# Side-chain requirements for a nanobody against a cyanobacterial anti-sigma factor antagonist

## The site

A binder at this site must cover a largely helical, nonpolar surface while accommodating the polar groups scattered through it. The target, an anti-sigma factor antagonist from Cyanophyceae, presents Leu49, Ala53, Leu78, Leu81, Met84 and Val87 among serines, a threonine and the charges of Asp45, Lys57 and Glu80. Burying the former is generally favorable, but polar groups that lose their water need new partners.

Target sequence: MIKVIELSGILDGTQVDAFHQQIGEALETGASVILVDLEKVTFMDSSGLGALASAHKKVRAAGKRLSFCSIGEQVKILFELTSMDQVFEVFPNREAFDQTVLSGAVS

Starting nanobody (VHH): QVQLQESGGGLVQPGGSLRLSCAASGFTDSILVLRWYRQAPGEEREFVAFIWRTLDLSNYADSVKGRFTISRDNGKNTLYLQMNSLKPEDTAVYFCVAVLKTFRQSWGQGTQVTVSS

Folding the sequences together gives this model.
Amino acid sequence: MIKVIELSGILDGTQVDAFHQQIGEALETGASVILVDLEKVTFMDSSGLGALASAHKKVRAAGKRLSFCSIGEQVKILFELTSMDQVFEVFPNREAFDQTVLSGAVS
Amino acid sequence: QVQLQESGGGLVQPGGSLRLSCAASGFTDSILVLRWYRQAPGEEREFVAFIWRTLDLSNYADSVKGRFTISRDNGKNTLYLQMNSLKPEDTAVYFCVAVLKTFRQSWGQGTQVTVSS
Repeated sequence: MIKVIELSGILDGTQVDAFHQQIGEALETGASVILVDLEKVTFMDSSGLGALASAHKKVRAAGKRLSFCSIGEQVKILFELTSMDQVFEVFPNREAFDQTVLSGAVS
Repeated sequence: QVQLQESGGGLVQPGGSLRLSCAASGFTDSILVLRWYRQAPGEEREFVAFIWRTLDLSNYADSVKGRFTISRDNGKNTLYLQMNSLKPEDTAVYFCVAVLKTFRQSWGQGTQVTVSS
């Protein structure tokens, strides 16, 4: 089962609790792959980045896959500055994710 | 502000081991990610490893994976790099770097590691 979580606006401390709840609910309902769609995120601070990193650890500890897509330039720079570009699986857009994951699921 | 001081470098034979330390001082609660970089003479700086200060999340450059281990002791505000099975190619100045919650970087002075027979 694939769960898509769409975030928007400013990804900061005000969105952290809601995001963590969405991740927890996805795992509880049996998601094997979680996609975090960042297309509508315009800015992220260190609290937002920390939330993404914590979600990555939690999903991997459950033996599941977490991916991101459609990151803007500001988010990309922060991933690179913190080396999260070496940890996070990031697709250019939703379609690229679908092609990769659906082709694997069919096999 | 955050200040970083590396230590533990030196001369070692191929196959040997060294443990580098990086002592952090100042506003250490502002540190988001700690990293090791290295720079050989005439080369660009090369990423070695990172670890988040408060999350158990770390990774390594392919060239050192399996030989180097990054760790930290937040009680002592100290970052470590255990380097095993050292090769002449590991010869470099090793830098400790802190990425702060403001996404500014603070660099240490570097410590020389020389691997030579």

All structures and binding effects described here are computed predictions, not measurements. Residues are numbered sequentially along each chain, without an antibody numbering scheme. Every mutation is in the binder, and each trial is compared with the parent, the best design up to that point.

## Contacts along target residues Leu81 to Val87

Trial 1 combines Leu32Pro and Arg35Ser. Versus the parent, this variant is predicted to be a far weaker binder. In the parent's CDR1, Leu32 rests against target Ser46, while Arg35 hydrogen-bonds to target Ser83 and the backbone of Leu81. The variant cannot be placed reliably on the target. Proline may distort the loop and serine has little reach, but their effects cannot be separated.

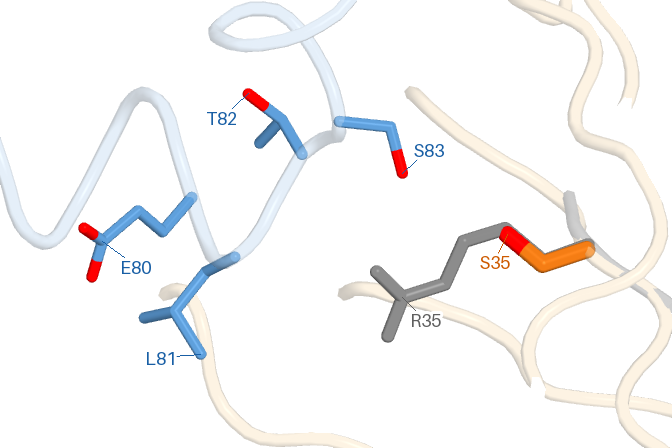
Arg35Ser beside target Glu80, Leu81, Thr82 and Ser83, with the old side chain gray, the new one orange and target residues blue, as in all close-ups. Dashes in these pictures mark polar contacts in a single prediction; a bond that most other predictions lack is treated as absent in the text.

In trial 2, Phe50Trp with Val99Tyr greatly weakens predicted binding. Phe50 in CDR2 lies against target Ser83, Met84 and Val87, and Val99 in CDR3 grazes target Leu81 and Thr82. No dependable complex emerges for the variant. Both replacements are larger, so crowding at either position is a plausible cause.

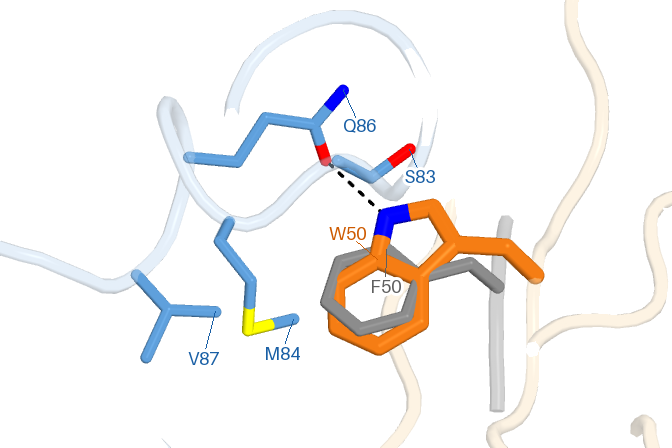
Phe50Trp beside target Ser83, Met84, Gln86 and Val87.

Trial 3 introduces Asp56Glu, and predicted affinity is roughly retained. Both acidic side chains make only glancing contact with target Lys57. The extra methylene preserves the charge without adding an interaction, and the parent stays.

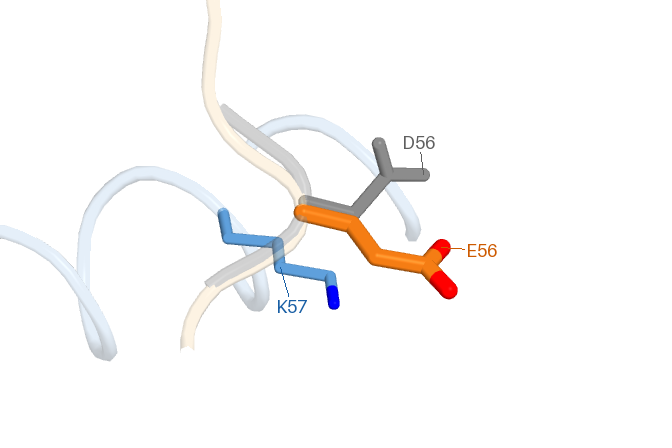
Asp56Glu beside target Lys57.

The Val99Thr variant of trial 4 is expected to bind more strongly, and it becomes the parent. Threonine has nearly the shape of valine but replaces a methyl with a hydroxyl. Where valine only brushed the target, Thr99 sits against Leu81 and hydrogen-bonds to its backbone, which probably explains the gain. Elsewhere, binder framework residue Phe47 now meets target Ser83, and binder Asn59 meets target Val87.

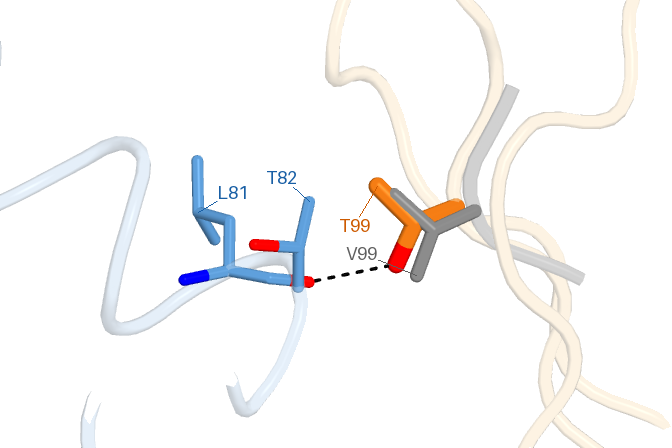
Val99Thr beside target Leu81 and Thr82.

## CDR3 and the neighboring Leu81 edge

Introducing Lys101Ser and Phe103Ala in trial 5 is predicted to lower binding sharply. In the parent, Lys101 touches target Ser46, and the Phe103 ring fits among target Asp45, Ser46, Leu49, Leu78 and Thr82. With both side chains shortened, the binding mode becomes uncertain. Removing the ring probably leaves much of that patch uncovered, although this pair does not isolate its contribution.

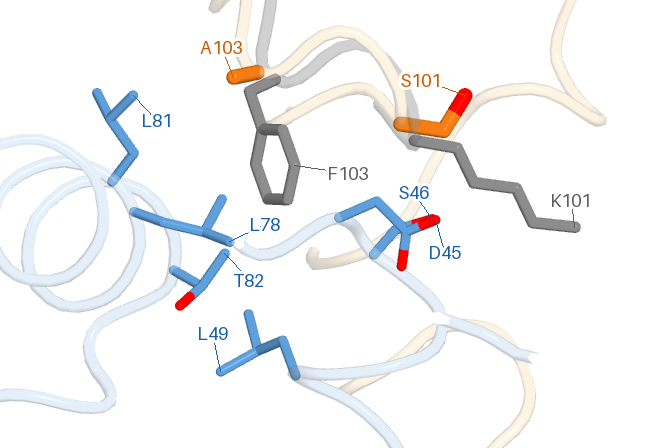
Phe103Ala and Lys101Ser beside target Asp45, Ser46, Leu49, Leu78, Leu81 and Thr82.

Trial 6, Arg35Asp with Gln105Leu, gives a large loss in computed affinity. Asp35 keeps a hydrogen bond to target Ser83 but lacks arginine's bond to the Leu81 backbone. Leu105 contacts target Leu81 as glutamine did, while the contacts of binder Phe47 with Ser83 and Asn59 with Val87 disappear. A carboxylate may be poorly suited to a region of backbone carbonyls near target Glu80, but the leucine could also contribute.

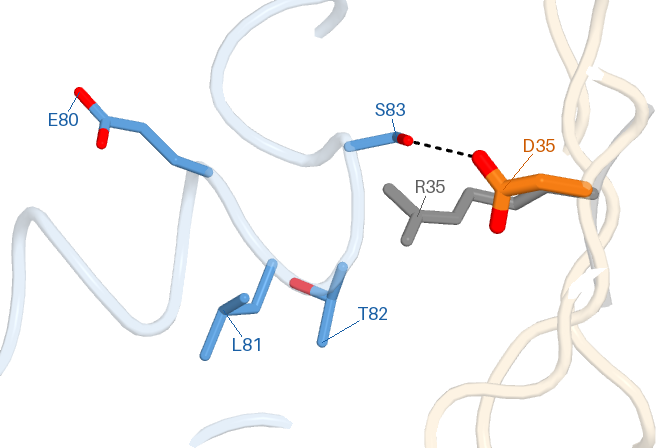
Arg35Asp beside target Glu80, Leu81, Thr82 and Ser83.

## CDR2 and the helix bearing target Lys57

Trial 7 pairs Leu55Ile with Thr102Asp. Versus the parent, this variant is predicted to be the stronger binder, and both mutations are carried forward. Position 55 shifts its contact from target Ala53 to Gly50, where the absence of a side chain may leave room for the branched isoleucine. Binder Asp56 also settles against target Lys57. Position 102 has no persistent target contact with either residue, so any effect there is presumably indirect, and neither mutation can be credited alone.

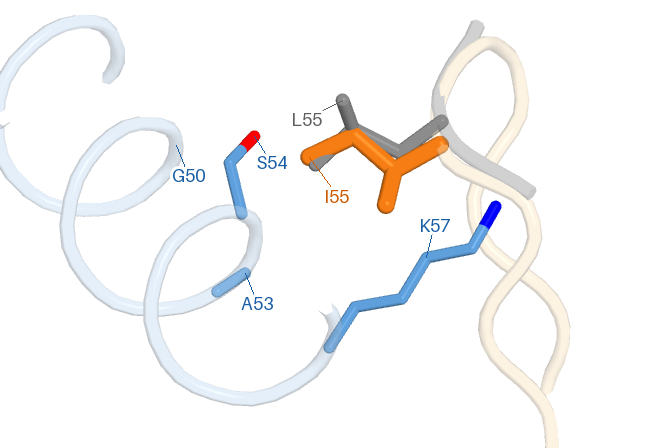
Leu55Ile beside target Gly50, Ala53, Ser54 and Lys57.

In trial 8, Trp52Phe with Gln105Val leaves predicted binding about as it is, and neither is adopted. The smaller ring still covers target Leu49, Ala53 and Met84 but gives up Gly50, and binder Leu57 loses contact with target Met84. Position 105 only skims target Leu81 before and after. Phenylalanine appears adequate here, unless the valine offsets a cost.

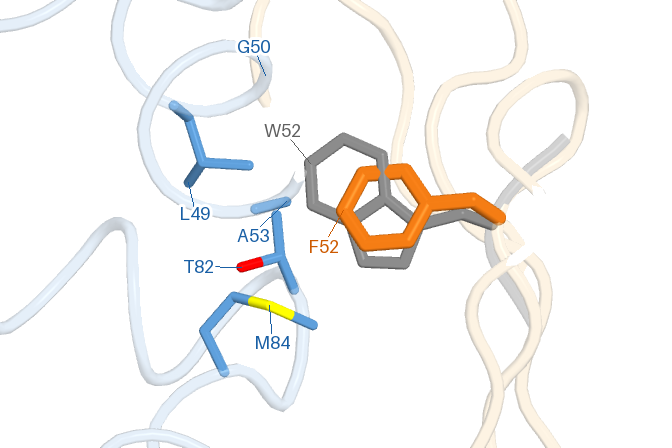
Trp52Phe beside target Leu49, Gly50, Ala53, Thr82 and Met84.

Trial 9 makes the reversions Ile55Leu and Thr99Val, and predicted affinity is greatly diminished. Leu55 returns from target Gly50 to Ala53, and Val99 cannot hydrogen-bond to the target Leu81 backbone. Binder Asp56 loses its packing and the salt bridge it forms with target Lys57 in the parent, and binder Phe47 leaves target Ser83. The result agrees with trial 4 and shows that Asp102 does not preserve the gains by itself.

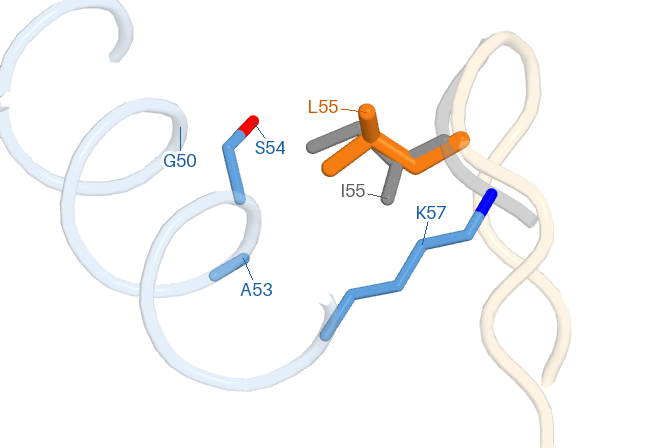
Ile55Leu beside target Gly50, Ala53, Ser54 and Lys57.

The trial 10 variant, Val33His with Asp56Glu, is expected to bind much less strongly. His33 keeps the contact with target Thr82 and adds a hydrogen bond to its backbone, but binder Thr99 loses its hold on target Leu81, whose backbone now bonds to binder Gln105. Glu56 touches target Lys57 without the salt bridge, and binder Leu57 trades target Met84 for His56. Since Asp56Glu was neutral in trial 3, histidine's bulk is the likelier cause, though that earlier parent had no salt bridge to lose.

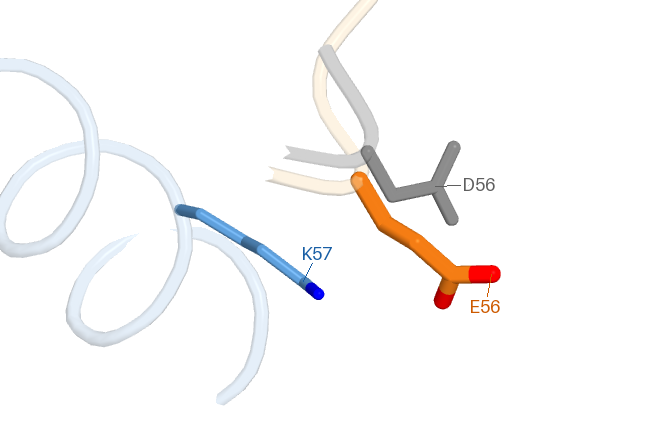
Asp56Glu beside target Lys57.

Introducing Leu57Ile in trial 11 is predicted to lower binding. Isoleucine retains the contacts with target Ala53 and Met84 and adds target Lys57, yet binder Phe47 and Asn59 separate from target Ser83 and Val87. Branching closer to the backbone may shift how this face of the nanobody sits, outweighing the added contact.

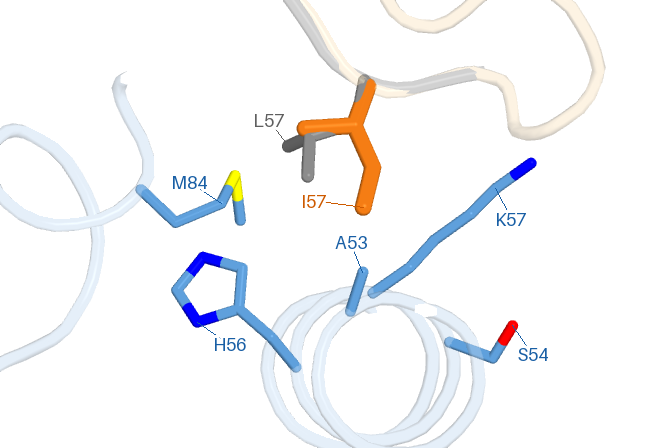
Leu57Ile beside target Ala53, Ser54, His56, Lys57 and Met84.

Trial 12, Asn59Ile with Phe103Leu, gives a large loss in computed affinity. The parent's Asn59 touches target Val87, and its Phe103 spans the patch around target Leu49 and Leu78. Although both replacements are hydrophobic, the variant has no well-defined position on the target, so neither side chain can be judged from its contacts.

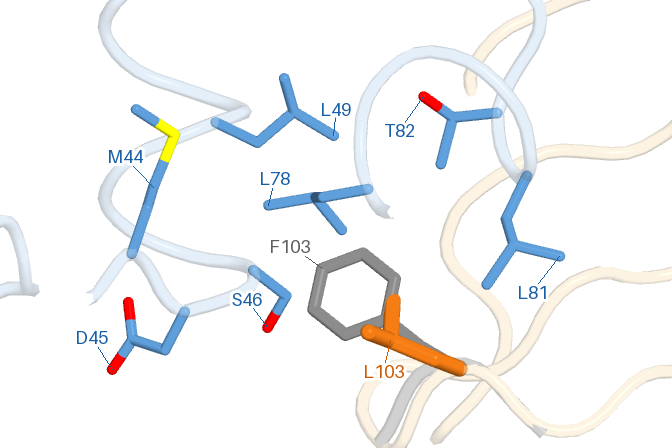
Phe103Leu beside target Met44, Asp45, Ser46, Leu49, Leu78, Leu81 and Thr82.

Trial 13 combines Asp56Trp and Leu57Gln. Versus the parent, the variant is predicted to be a much weaker binder. Trp56 replaces the salt bridge and packing against target Lys57 with a backbone hydrogen bond. Gln57 gives up leucine's fit against target Ala53 and Met84 and only brushes target Ala53, His56, Lys57 and Val87. Binder Phe47 and Asn59 again lose Ser83 and Val87. A polar amide probably suits this nonpolar spot poorly, though the bulky tryptophan may share responsibility.

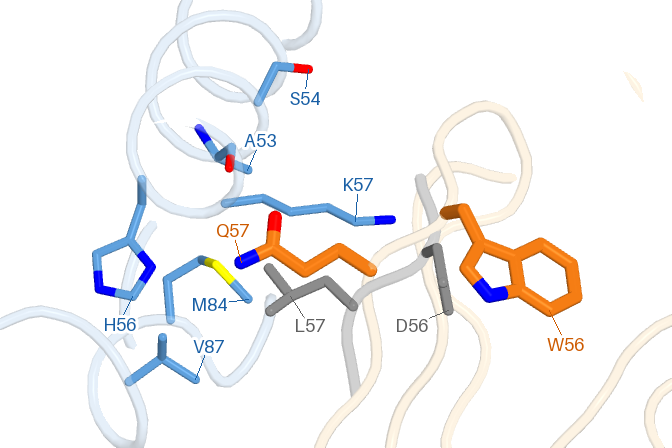
Leu57Gln and Asp56Trp beside target Ala53, Ser54, His56, Lys57, Met84 and Val87.

## CDR1 and CDR3 around target Thr82

In trial 14, Val33Ile weakens predicted binding. Isoleucine contacts target Thr82 as valine does, but binder Thr99 loses both its packing and its hydrogen bond at target Leu81, and binder Gln105 bonds to that backbone instead. The same exchange accompanied histidine in trial 10, suggesting that extra bulk at position 33 displaces Thr99.

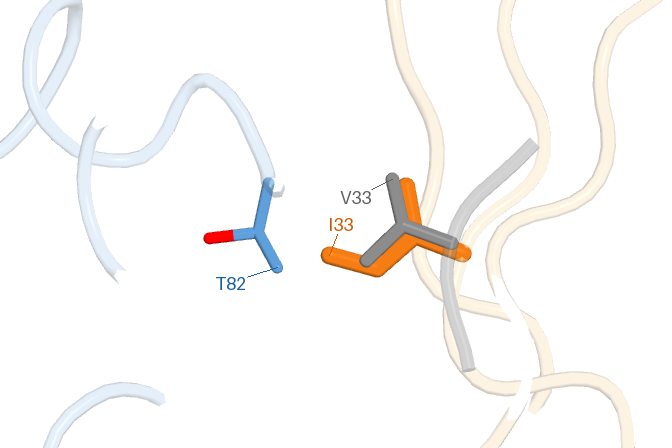
Val33Ile beside target Thr82.

Trial 15 introduces Arg35Val and Asp56Ser, and predicted affinity is roughly retained. The parent's Arg35 hydrogen-bonds to target Ser83 and the backbones of Glu80 and Leu81, whereas Val35 makes only marginal contact with Ser83. Ser56 gives up the salt bridge to target Lys57. A new bond from binder Gln105 to the Leu81 backbone may compensate, but the contacts do not fully explain the tolerance. The parent stays, although neither charged residue appears indispensable, and lost arginine bonds alone are unlikely to explain trials 1 and 6.

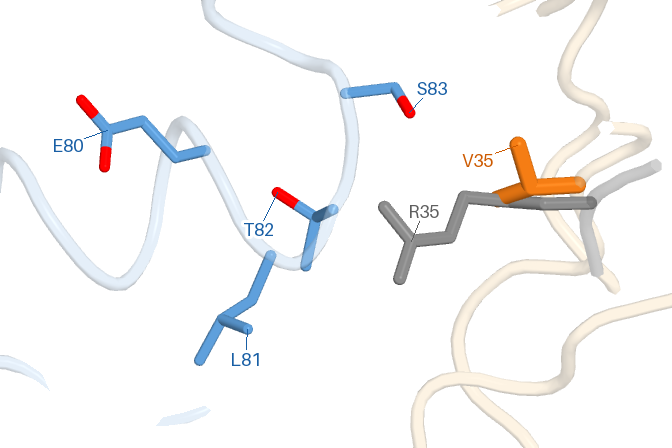
Arg35Val beside target Glu80, Leu81, Thr82 and Ser83.

The Phe103Leu variant of trial 16 is expected to bind far less strongly. Leucine keeps only target Leu78, abandoning Asp45, Ser46, Leu49 and Thr82. Binder Lys101, Phe47 and Asn59 also lose target Ser46, Ser83 and Val87, respectively. This mutation alone could therefore account for trial 12, and it suggests that the patch needs the breadth of a ring.

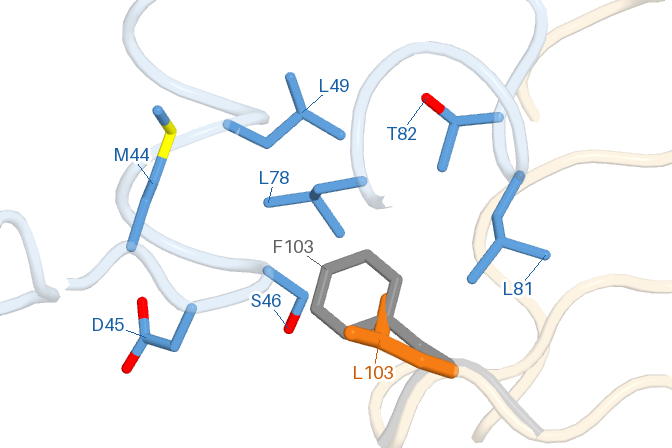
Phe103Leu beside target Met44, Asp45, Ser46, Leu49, Leu78, Leu81 and Thr82.

Introducing Phe103Val in trial 17 is predicted to lower binding sharply. Valine touches target Leu78 and Leu81 but misses the rest of the surface that phenylalanine covers, and binder Phe47 loses target Ser83. As with leucine, hydrophobicity apparently cannot substitute for size and shape.

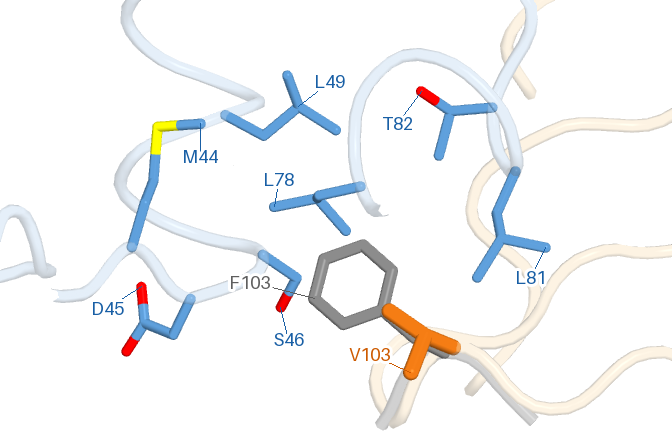
Phe103Val beside target Met44, Asp45, Ser46, Leu49, Leu78, Leu81 and Thr82.

## The periphery

Trial 18, Asp29Ser with Gln105Val, gives a gain in computed affinity, and the variant becomes the parent. Position 29 in CDR1 has no lasting target contact with either residue, and Val105, like glutamine, only grazes target Leu81. The contacts do not explain the gain. Gln105Val also appeared in the neutral pair of trial 8, so its own contribution remains uncertain.

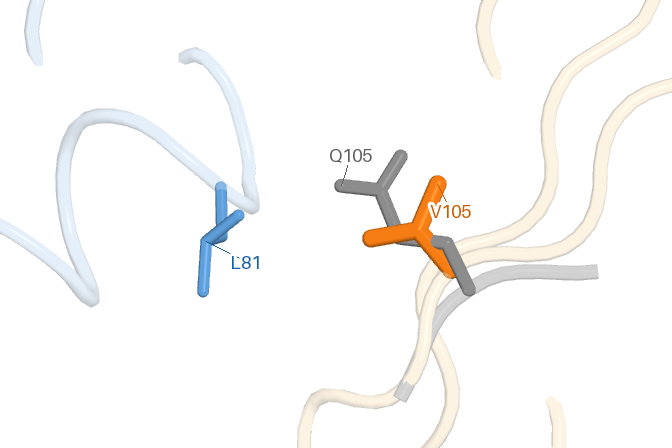
Gln105Val beside target Leu81.

Trial 19 makes the reversions Asp102Thr and Val105Gln. Versus the parent, this variant is predicted to be the weaker binder and is not kept. Position 102 still forms no stable target contact, and Gln105 lies more firmly against target Leu81 than valine does. The contacts again offer no explanation, but the result suggests that at least one of Asp102 and Val105 helps, perhaps through loop conformation.

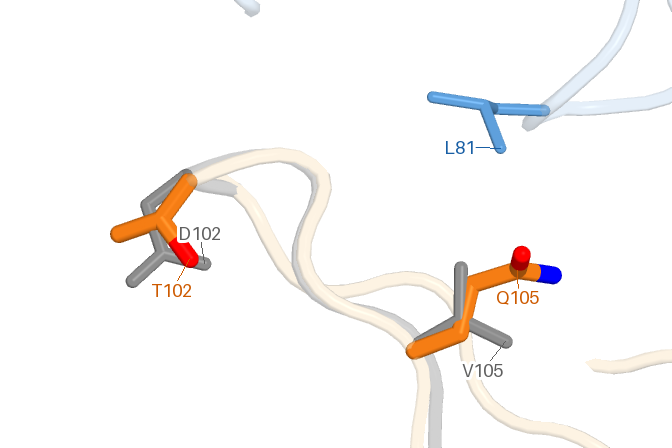
Val105Gln and Asp102Thr, with target Leu81 shown.

## The resulting design

The best design overall is the trial 18 variant, carrying Asp29Ser, Leu55Ile, Val99Thr, Thr102Asp and Gln105Val. It is predicted to bind far better than the starting nanobody, and its interface is modelled with confidence.

Final sequence: QVQLQESGGGLVQPGGSLRLSCAASGFTSSILVLRWYRQAPGEEREFVAFIWRTIDLSNYADSVKGRFTISRDNGKNTLYLQMNSLKPEDTAVYFCVATLKDFRVSWGQGTQVTVSS

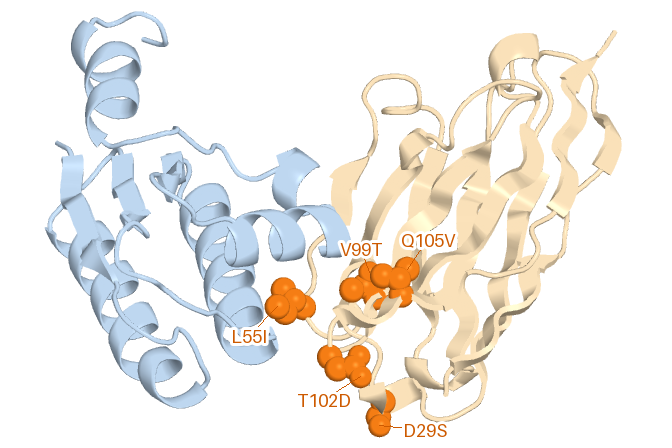
The final complex, with the target pale blue, the binder pale orange and side chains that differ from the start as orange spheres.

## What the target wants from a binder

The predictions favor aromatic coverage of the nonpolar surface. The clearest requirement is binder Phe103 against target Asp45, Ser46, Leu49, Leu78 and Thr82. Binder Trp52 covers target Leu49, Gly50, Ala53 and Met84, where phenylalanine may also serve. Binder Phe50 and Phe47 cover the stretch from target Ser83 to Val87, though neither is tested alone.

Around these rings, the predictions favor closely fitted aliphatic or small polar residues. Binder position 99 is best served by threonine, which can hydrogen-bond to the target Leu81 backbone, with valine at position 33 apparently leaving it room. Leucine suits binder position 57 against target Ala53 and Met84. Ile55 against target Gly50 is favored together with Asp102, as is Ser29 together with Val105. Binder Arg35 and Asp56 provide hydrogen bonds and a salt bridge, but can be replaced jointly by valine and serine at little predicted cost.

The changes to avoid are smaller aliphatic residues at binder position 103, added bulk at 33 and isoleucine at 57. Proline at 32, serine or aspartate at 35, larger rings at 50 or 99, tryptophan at 56 and glutamine at 57 are also suspect, though each is seen only in a pair. A new local contact is not enough when it comes at the expense of the fit elsewhere in the interface.